# Designing a minibinder for a type I restriction enzyme R protein domain

Our target is the type I restriction enzyme R protein N-terminal domain-containing protein from Bacteroidales.

Target sequence: MLSLNLPVFDTKINVRNGKNVIFDVIRKRYVALTPEEWVRQHFVHFLIAHKGYPNALLANEVMVKLNGTTKRCDTVLYRRDLSARMIVEYKAPHIEITQAVFDQITRYNMVLKVDYLIVSNGMQHYCCRMDYAHQSYTFLQDIPDYNAL

Starting binder: MSEEEIDKILSKFKKFLEENNIDIDEEAAKKVASFLAKHGGEKLLEEFKRAYEKYGGLAIALRVVKNEPKQ

Predicted starting complex, target first:
């Protein structure tokens, strides 16, 4: 299994019908183990265990709807009022996250009006704070602690 | 639907939130409890709790009991 630039944890991996499956700590069931899913499970663990994100407000592979537009998001953090606050999008570890890739993902998700967007391939992690009043965003130095949101 | 029934579901839902260390706004809790009371009462609350335990996340559990697509 590929070593990531994320904290190691006790992943639960099994074989189902001759294929590897990994336990999704959010959906609480086994899902297909792909390079992208490997990244997601490590990143979600990092958010919960190391950054204080509440499990109850996280969701994986969900549809988010705003103003008649519906988009599938890889991971969503909800606010205490149950509206979407942050979106996390994943890539497989071998896919480089360039500025052009980041800008494309930001533009795709801008209509959902979340406060934060994270893009990660498990080796590179980029977080921006969205500024819809100026149609811009600012990179953060690190993935923010939940209490700083 | 009686206000007493809504308050009963809300009290049970708030206890569930506390037991699971789930921190949401009072208004959001009232909206969820009102939906549960309106559409199935205590039976639907128990389905919601099972969905939360099985799938994780409040938003997912709410979508499950509303018969919305799951992730």
């Amino acid at each position: 299994m590929l070593s990531l630039n994320l904290p190691v944890f006790d992943t639960k991996i099994n074989v189902r019908n001759g294929k590897n499956v990994i336990f999704d700590v959010i959906r609480k069931r086994y899902v297909a183990l792909t390079p992208e899913e490997w990244v997601r499970q490590h990143f979600v663990h990092f958010l919960i265990a190391h950054k204080g994100y509440p499990n109850a407000l996280l969701a994986n592979e969900v549809m988010v709807k705003l103003n008649g537009t519906t988009k599938r998001c890889d991971t969503v953090l909800y606010r205490r009022d149950l509206s979407a606050r942050m979106i996390v999008e994943y890539k497989a570890p071998h896919i480089e996250i360039t500025q052009a890739v980041f800008d494309q993902i930001t533009r795709y998700n801008m209509v959902l009006k979340v406060d934060y967007l994270i893009v990660s391939n498990g080796m590179q992690h980029y977080c921006c704070r969205m500024d819809y009043a100026h149609q811009s965003y600012t990179f953060l130095q690190d993935i923010p602690d939940y209490n700083a949101l | 639907m009686s206000e007493e029934e809504i308050d009963k579901i809300l009290s049970k839902f708030k206890k569930f939130l506390e037991e699971n260390n789930i921190d949401i706004d009072e208004e959001a809790a009232k909206k969820v409890a009102s939906f549960l009371a309106k559409h199935g009462g205590e039976k639907l609350l128990e389905e919601f709790k099972r969905a939360y335990e099985k799938y994780g996340g409040l938003a997912i559990a709410l979508r499950v009991v509303k018969n919305e697509p799951k992730q």

Nothing here was measured: every structure and outcome is a computer prediction.

## Trial 1: V32M/Y52L/K54Y

We begin with three edits to the starting binder, our first template, meaning the best design so far. Binder Y52 rested against the target's A56, while V32 grazed the target's L82 and K54 its R27 and K28.

Given these edits, predicted binding dropped. M32 and Y54 settled against the target's L82 and R29 respectively, and Y54 added a hydrogen bond involving the backbone. But L52 lost touch with the target, which may have outweighed those gains.

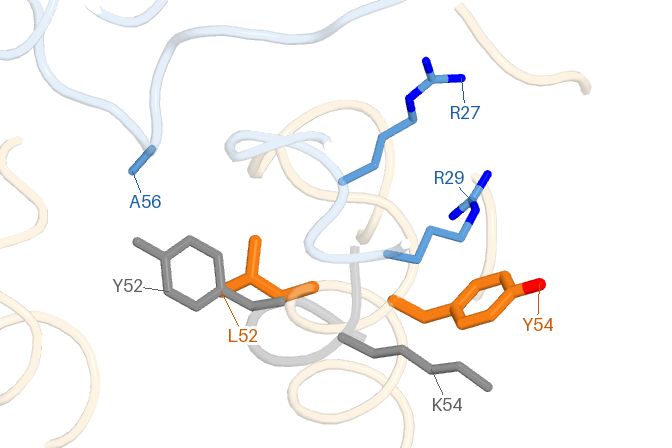
Binder edits K54Y and Y52L beside target R27, R29 and A56, with old side chains gray, new ones orange and target residues blue. These views use one predicted model apiece and draw its polar contacts as dashes; a bond that most other predictions lack is treated as absent in the text.

## Trial 2: Y52M/K54W/G57E

Positions 52 and 54 changed again, along with G57, a binder loop residue that skimmed the target's N55, A56 and L58.

This variant was predicted to be a far worse binder than the template. It had no reliable placement on the target, so there were no contacts to explain why.

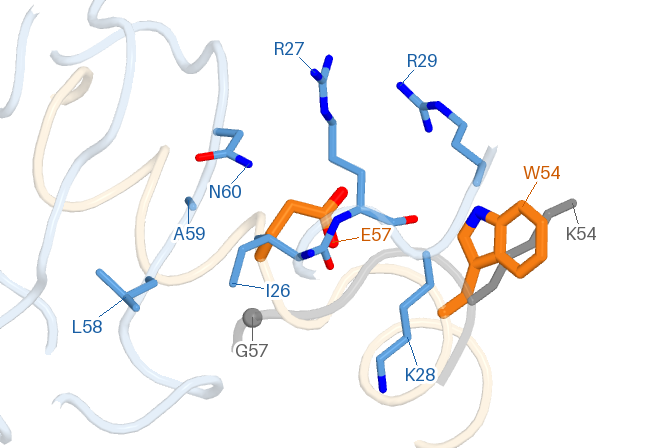
G57E and K54W laid onto the earlier pose, near target I26 to R29 and L58 to N60.

## Trial 3: L58S

Now for a single edit. L58, in the binder's fourth helix, shared a backbone hydrogen bond with the target's A56.

With serine there, the binder was expected to bind less well. The bond disappeared, and S58 merely brushed the surface. Serine has the same backbone groups, so the larger, nonpolar side chain had probably helped hold them in position.

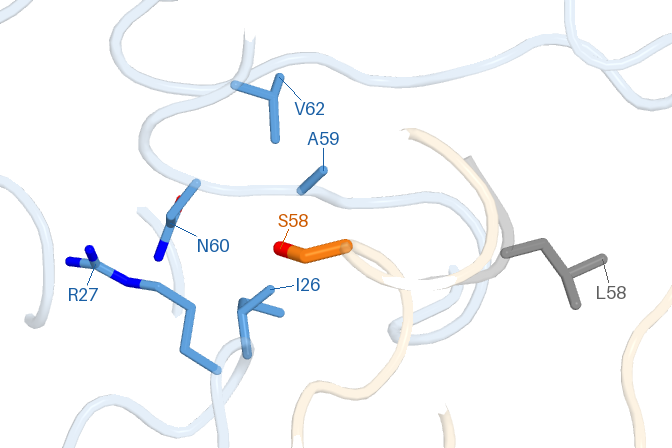
L58S, with the old binder laid onto the new pose, near target I26, R27, A59, N60 and V62.

## Trial 4: K54E/Y55R/L58I

Here K54 and L58 changed together with Y55, which lay against the target's R29 and shared a backbone hydrogen bond with its R27.

Predicted affinity improved, and this became the template. I58 kept the bond to the target's A56. E54 still only grazed the target's R27 and K28, though a negative charge may suit that basic patch. Yet R55 lost the tyrosine's contacts and put a positive charge near the target's R29, so the contacts left the gain unexplained.

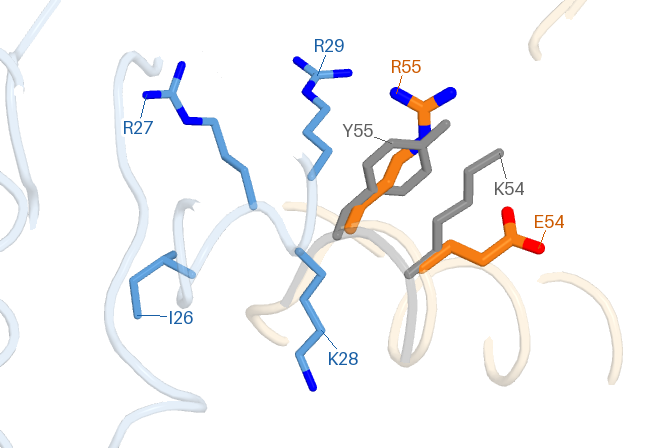
Y55R and K54E beside target I26, R27, K28 and R29.

## Trial 5: R55E/G56Y/I58M

These edits replaced the binder's R55, close to the target's R29; G56, which skimmed its I26 and K28; and I58, bonded to its A56.

Modelled binding fell sharply. And yet E55 formed a salt bridge with the target's R29, Y56 leaned on its K28 and N55, and M58 kept the backbone bond while reaching its L82. Perhaps the binder's loop needed glycine's flexibility, but the contacts themselves offered no explanation.

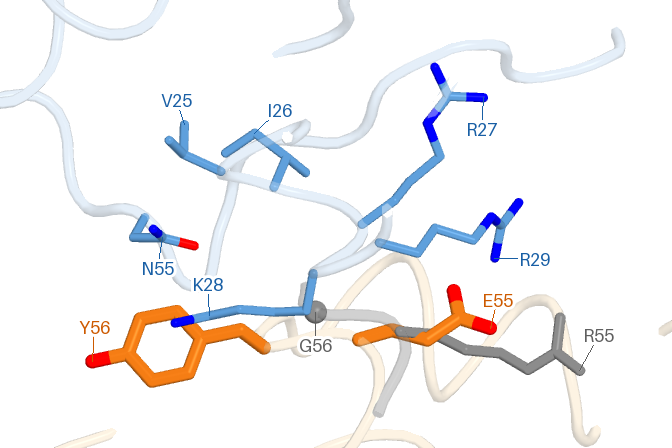
G56Y and R55E beside target V25 to R29 and N55.

## Trial 6: I60L

I60, in the binder's fourth helix, nestled against A59 and V62 on the target's strands.

The leucine variant came out as a weaker predicted binder than the template. It touched the same residues, so the difference was presumably shape: isoleucine branches closer to the backbone and may fit this nonpolar patch more snugly.

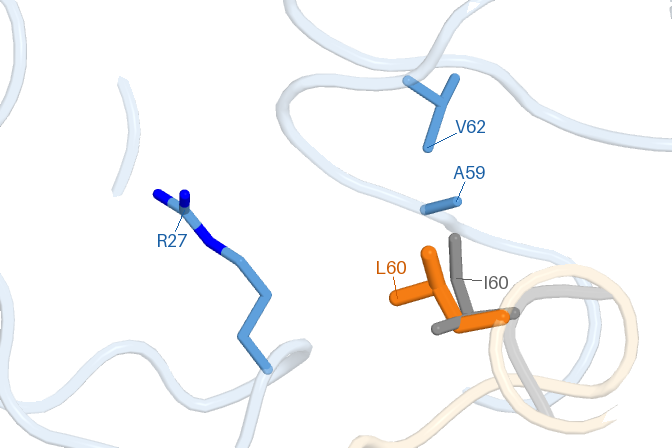
I60L beside target R27, A59 and V62.

## Trial 7: V32M/G56M/R63Q

Binder V32 and G56 touched the target only lightly, while binder R63 donated a hydrogen bond to the backbone of the target's M63.

Given these edits, the binder was expected to bind much more weakly. No dependable complex emerged. Shortening the arginine or replacing the glycine could have been responsible, but we cannot separate the three edits.

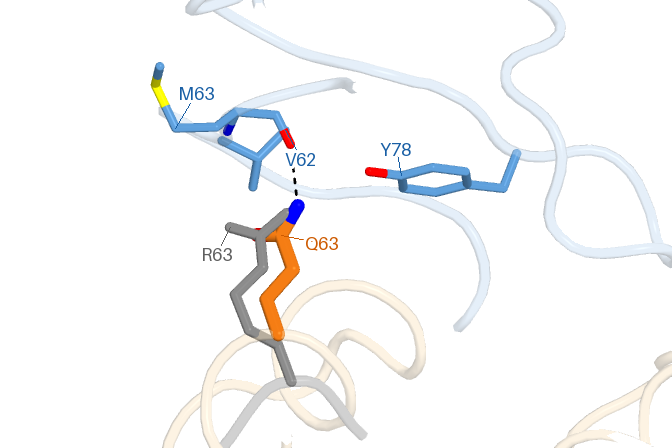
R63Q beside target V62, M63 and Y78.

## Trial 8: D23L/I58V/I60L

Binder D23, in a loop, lay against the target's R80 and formed a salt bridge with it. I58 held its backbone bond, and I60 its nonpolar patch.

Predicted affinity declined steeply. L23 still touched the target's R80 but could not pair with its charge. V58 kept the backbone bond and reached the target's L82, and L60 added its R27. The missing salt bridge plausibly compounded the cost of I60L.

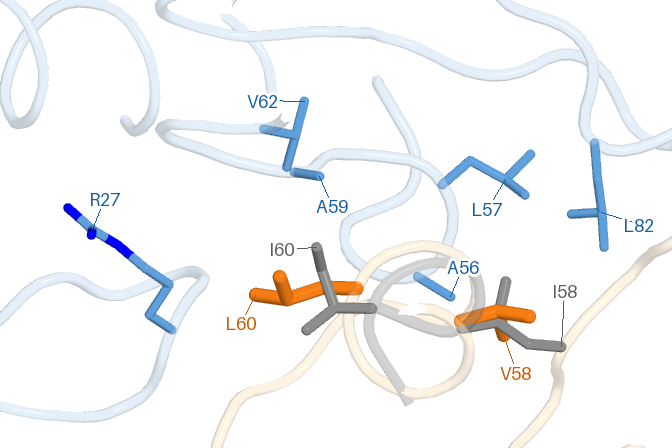
I60L and I58V among target R27, A56, L57, A59, V62 and L82.

## Trial 9: Y52D/R55I/G57E

We return to the binder's third helix and the following loop. Y52 rested on the target's A56, R55 sat near its R29, and G57 skimmed its surface.

Computed binding dropped a long way, and the binder found no convincing position. Trial 2 had also removed Y52 and G57, suggesting that at least one of them mattered.

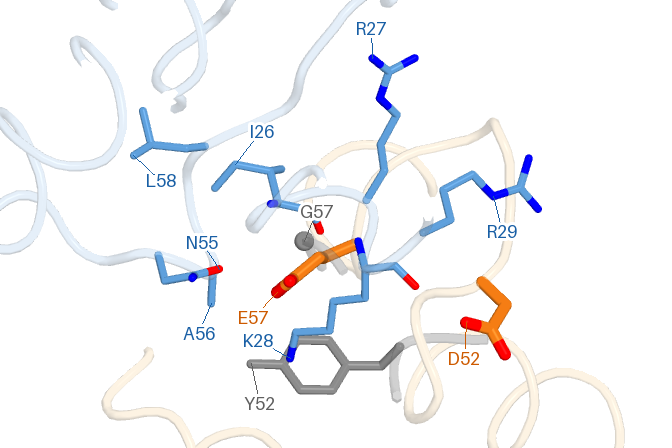
G57E and Y52D near target I26 to R29, N55, A56 and L58.

## Trial 10: D23Y/E54L/I60A

This trial changed D23, the partner of the target's R80; E54, beside its R27 and K28; and I60, against its A59 and V62.

The variant was modelled as a much poorer binder than the template. Its placement was uncertain, so we can only infer that removing a charge pair while shrinking a nonpolar contact cost too much.

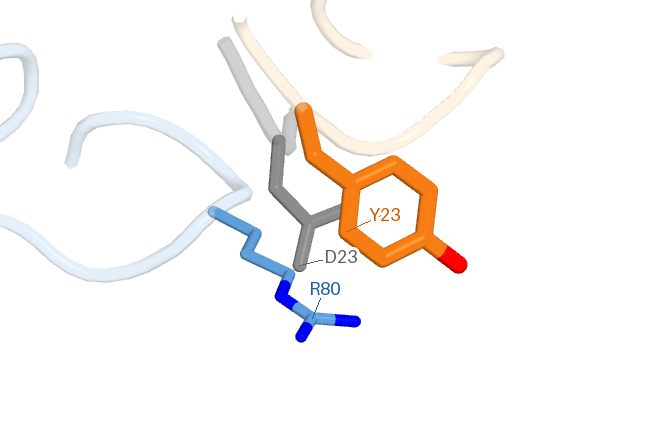
D23Y beside target R80.

## Trial 11: I22F/E54M/A59L

Binder I22 touched the target's A56, binder A59 sat against its Y78, and E54 remained at the fringe.

With these edits, the binder was expected to bind far less well. No trustworthy arrangement was found. Larger side chains at 22 and 59 may have crowded the interface, though neither was tried alone.

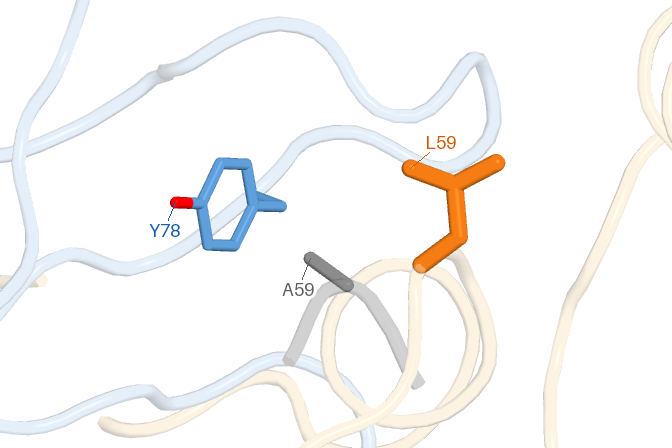
A59L laid onto the earlier pose, beside target Y78.

## Trial 12: K70S

K70, in the binder's tail, had no lasting contact with the target.

Predicted affinity rose, making this the new template. S70 formed a backbone hydrogen bond with the target's M63, and binder R55 no longer sat close to the target's R29. The smaller, uncharged residue may have let the tail lie along the target's strand.

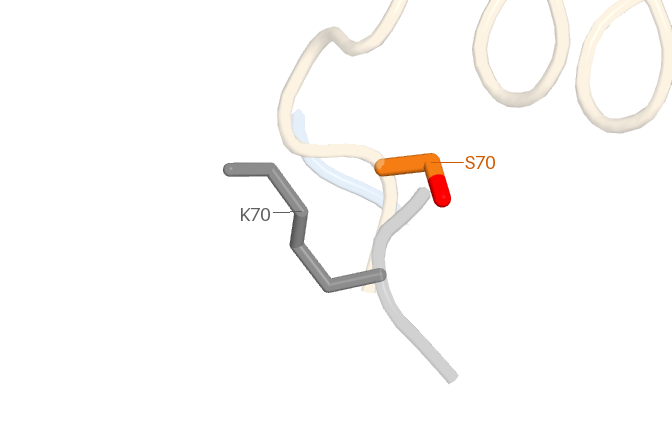
K70S, with the old binder laid onto the new pose and no target residue close enough to draw.

## Trial 13: D25Y/I60M/R63L

Binder D25 lay against the target's R80 and D81, with a backbone hydrogen bond to R80. I60 covered the target's A59 and V62, and R63 bonded to its M63.

Modelled binding went down, and the binder shifted. Y25 kept the aspartate's contacts, but M60 and L63 disengaged. Binder Y52 left the target's A56, and S70 lost its bond. The fourth-helix edits seemed the likelier cause.

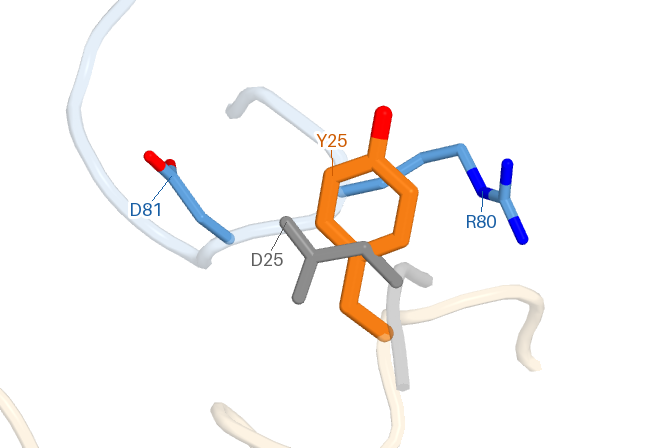
D25Y beside target R80 and D81.

## Trial 14: A28L/I58V/Q71N

A28, in the binder's second helix, sat against the target's D81 and L82. I58 bonded to the target's A56, while Q71 touched its R27 and bonded to its N60 backbone.

This variant was a far weaker predicted binder than the template. With no credible complex to inspect, we can only guess that leucine was too bulky or the other replacements too short.

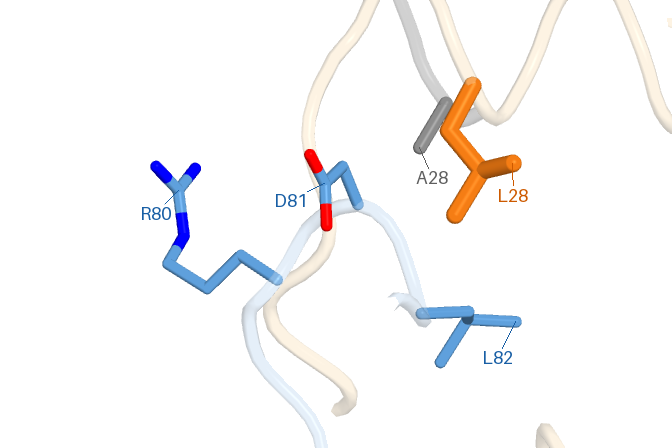
A28L beside target R80, D81 and L82.

## Trial 15: K12L/D25T/L62F

Binder K12 made no steady contact, L62 grazed the target's L82, and D25 held its R80 and D81.

Given these edits, the binder was expected to bind better, and it became the template. T25 kept its contact and backbone bond with the target's R80 but let go of D81. Neither L12 nor F62 engaged the target. Removing a negative charge near D81, or firming up the binder's fold, might have helped, but no new contact at these positions explained the gain.

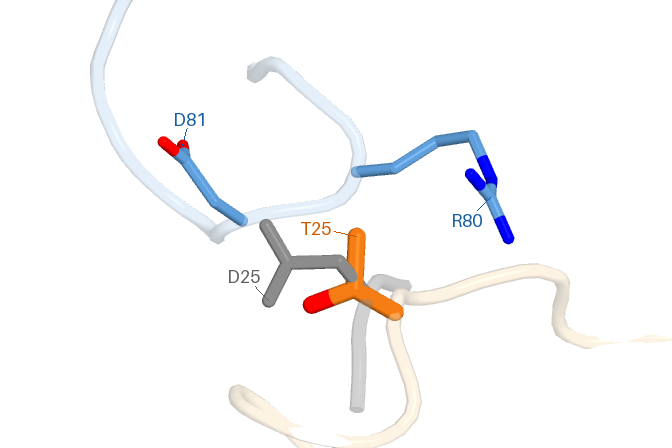
D25T beside target R80 and D81.

## Trial 16: K43E/I60L/P69V

Binder K43 had no regular target partner, P69 brushed the target's M63, and I60 rested on its A59 and V62.

Predicted affinity declined from the template's. L60 kept only the target's A59, and neither E43 nor V69 made steady contact. Binder Y52 slipped off the target's A56, and S70 and Q71 lost their hydrogen bonds. I60L had already hurt alone, and removing proline may also have loosened the tail.

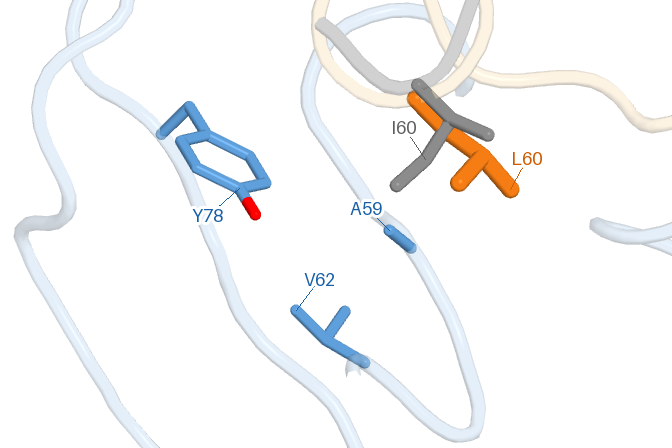
I60L beside target A59, V62 and Y78.

## What this target wants

The best design came from trial 15 and carried K12L/D25T/K54E/Y55R/L58I/L62F/K70S. It was predicted to bind far better than the starting binder, with a confidently modelled interface.

Final binder: MSEEEIDKILSLFKKFLEENNIDITEEAAKKVASFLAKHGGEKLLEEFKRAYEERGGIAIAFRVVKNEPSQ

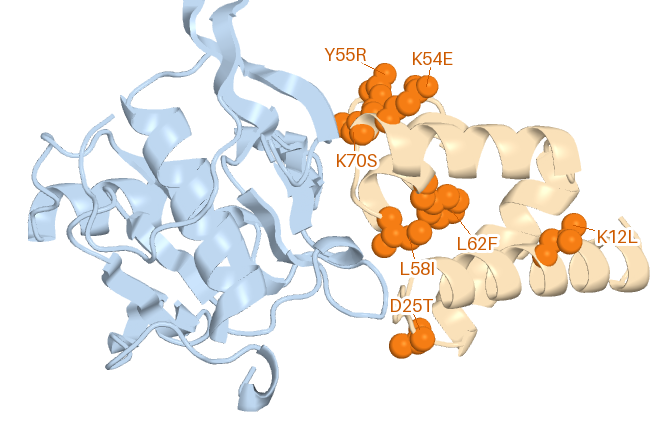
The whole final complex, with the target pale blue, the binder pale orange and side chains that differ from the start as orange spheres.

So what do the predictions favor? At the center, they favor a close nonpolar fit: binder I60 against the target's A59 and V62, binder I22 and Y52 against its A56, and small alanines at binder positions 28 and 59 against its L82 and Y78 respectively. Around these, they favor an acidic residue at binder 23 for the target's R80, arginine at binder 63 for its M63 backbone, and glutamine at binder 71 for its N60 backbone.

They also favor backbone hydrogen bonds from binder 25, 58 and 70 to the target's R80, A56 and M63, with threonine, isoleucine and serine in those binder positions.

The predictions argue against serine at binder 58 and leucine at 60, each unfavorable on its own. Less certainly, since those edits came in groups, they argue against replacing binder D23, Y52, G56, G57 or R63, or enlarging its contacting alanines. And they caution against judging by added contacts, because even a new salt bridge came with much weaker predicted binding.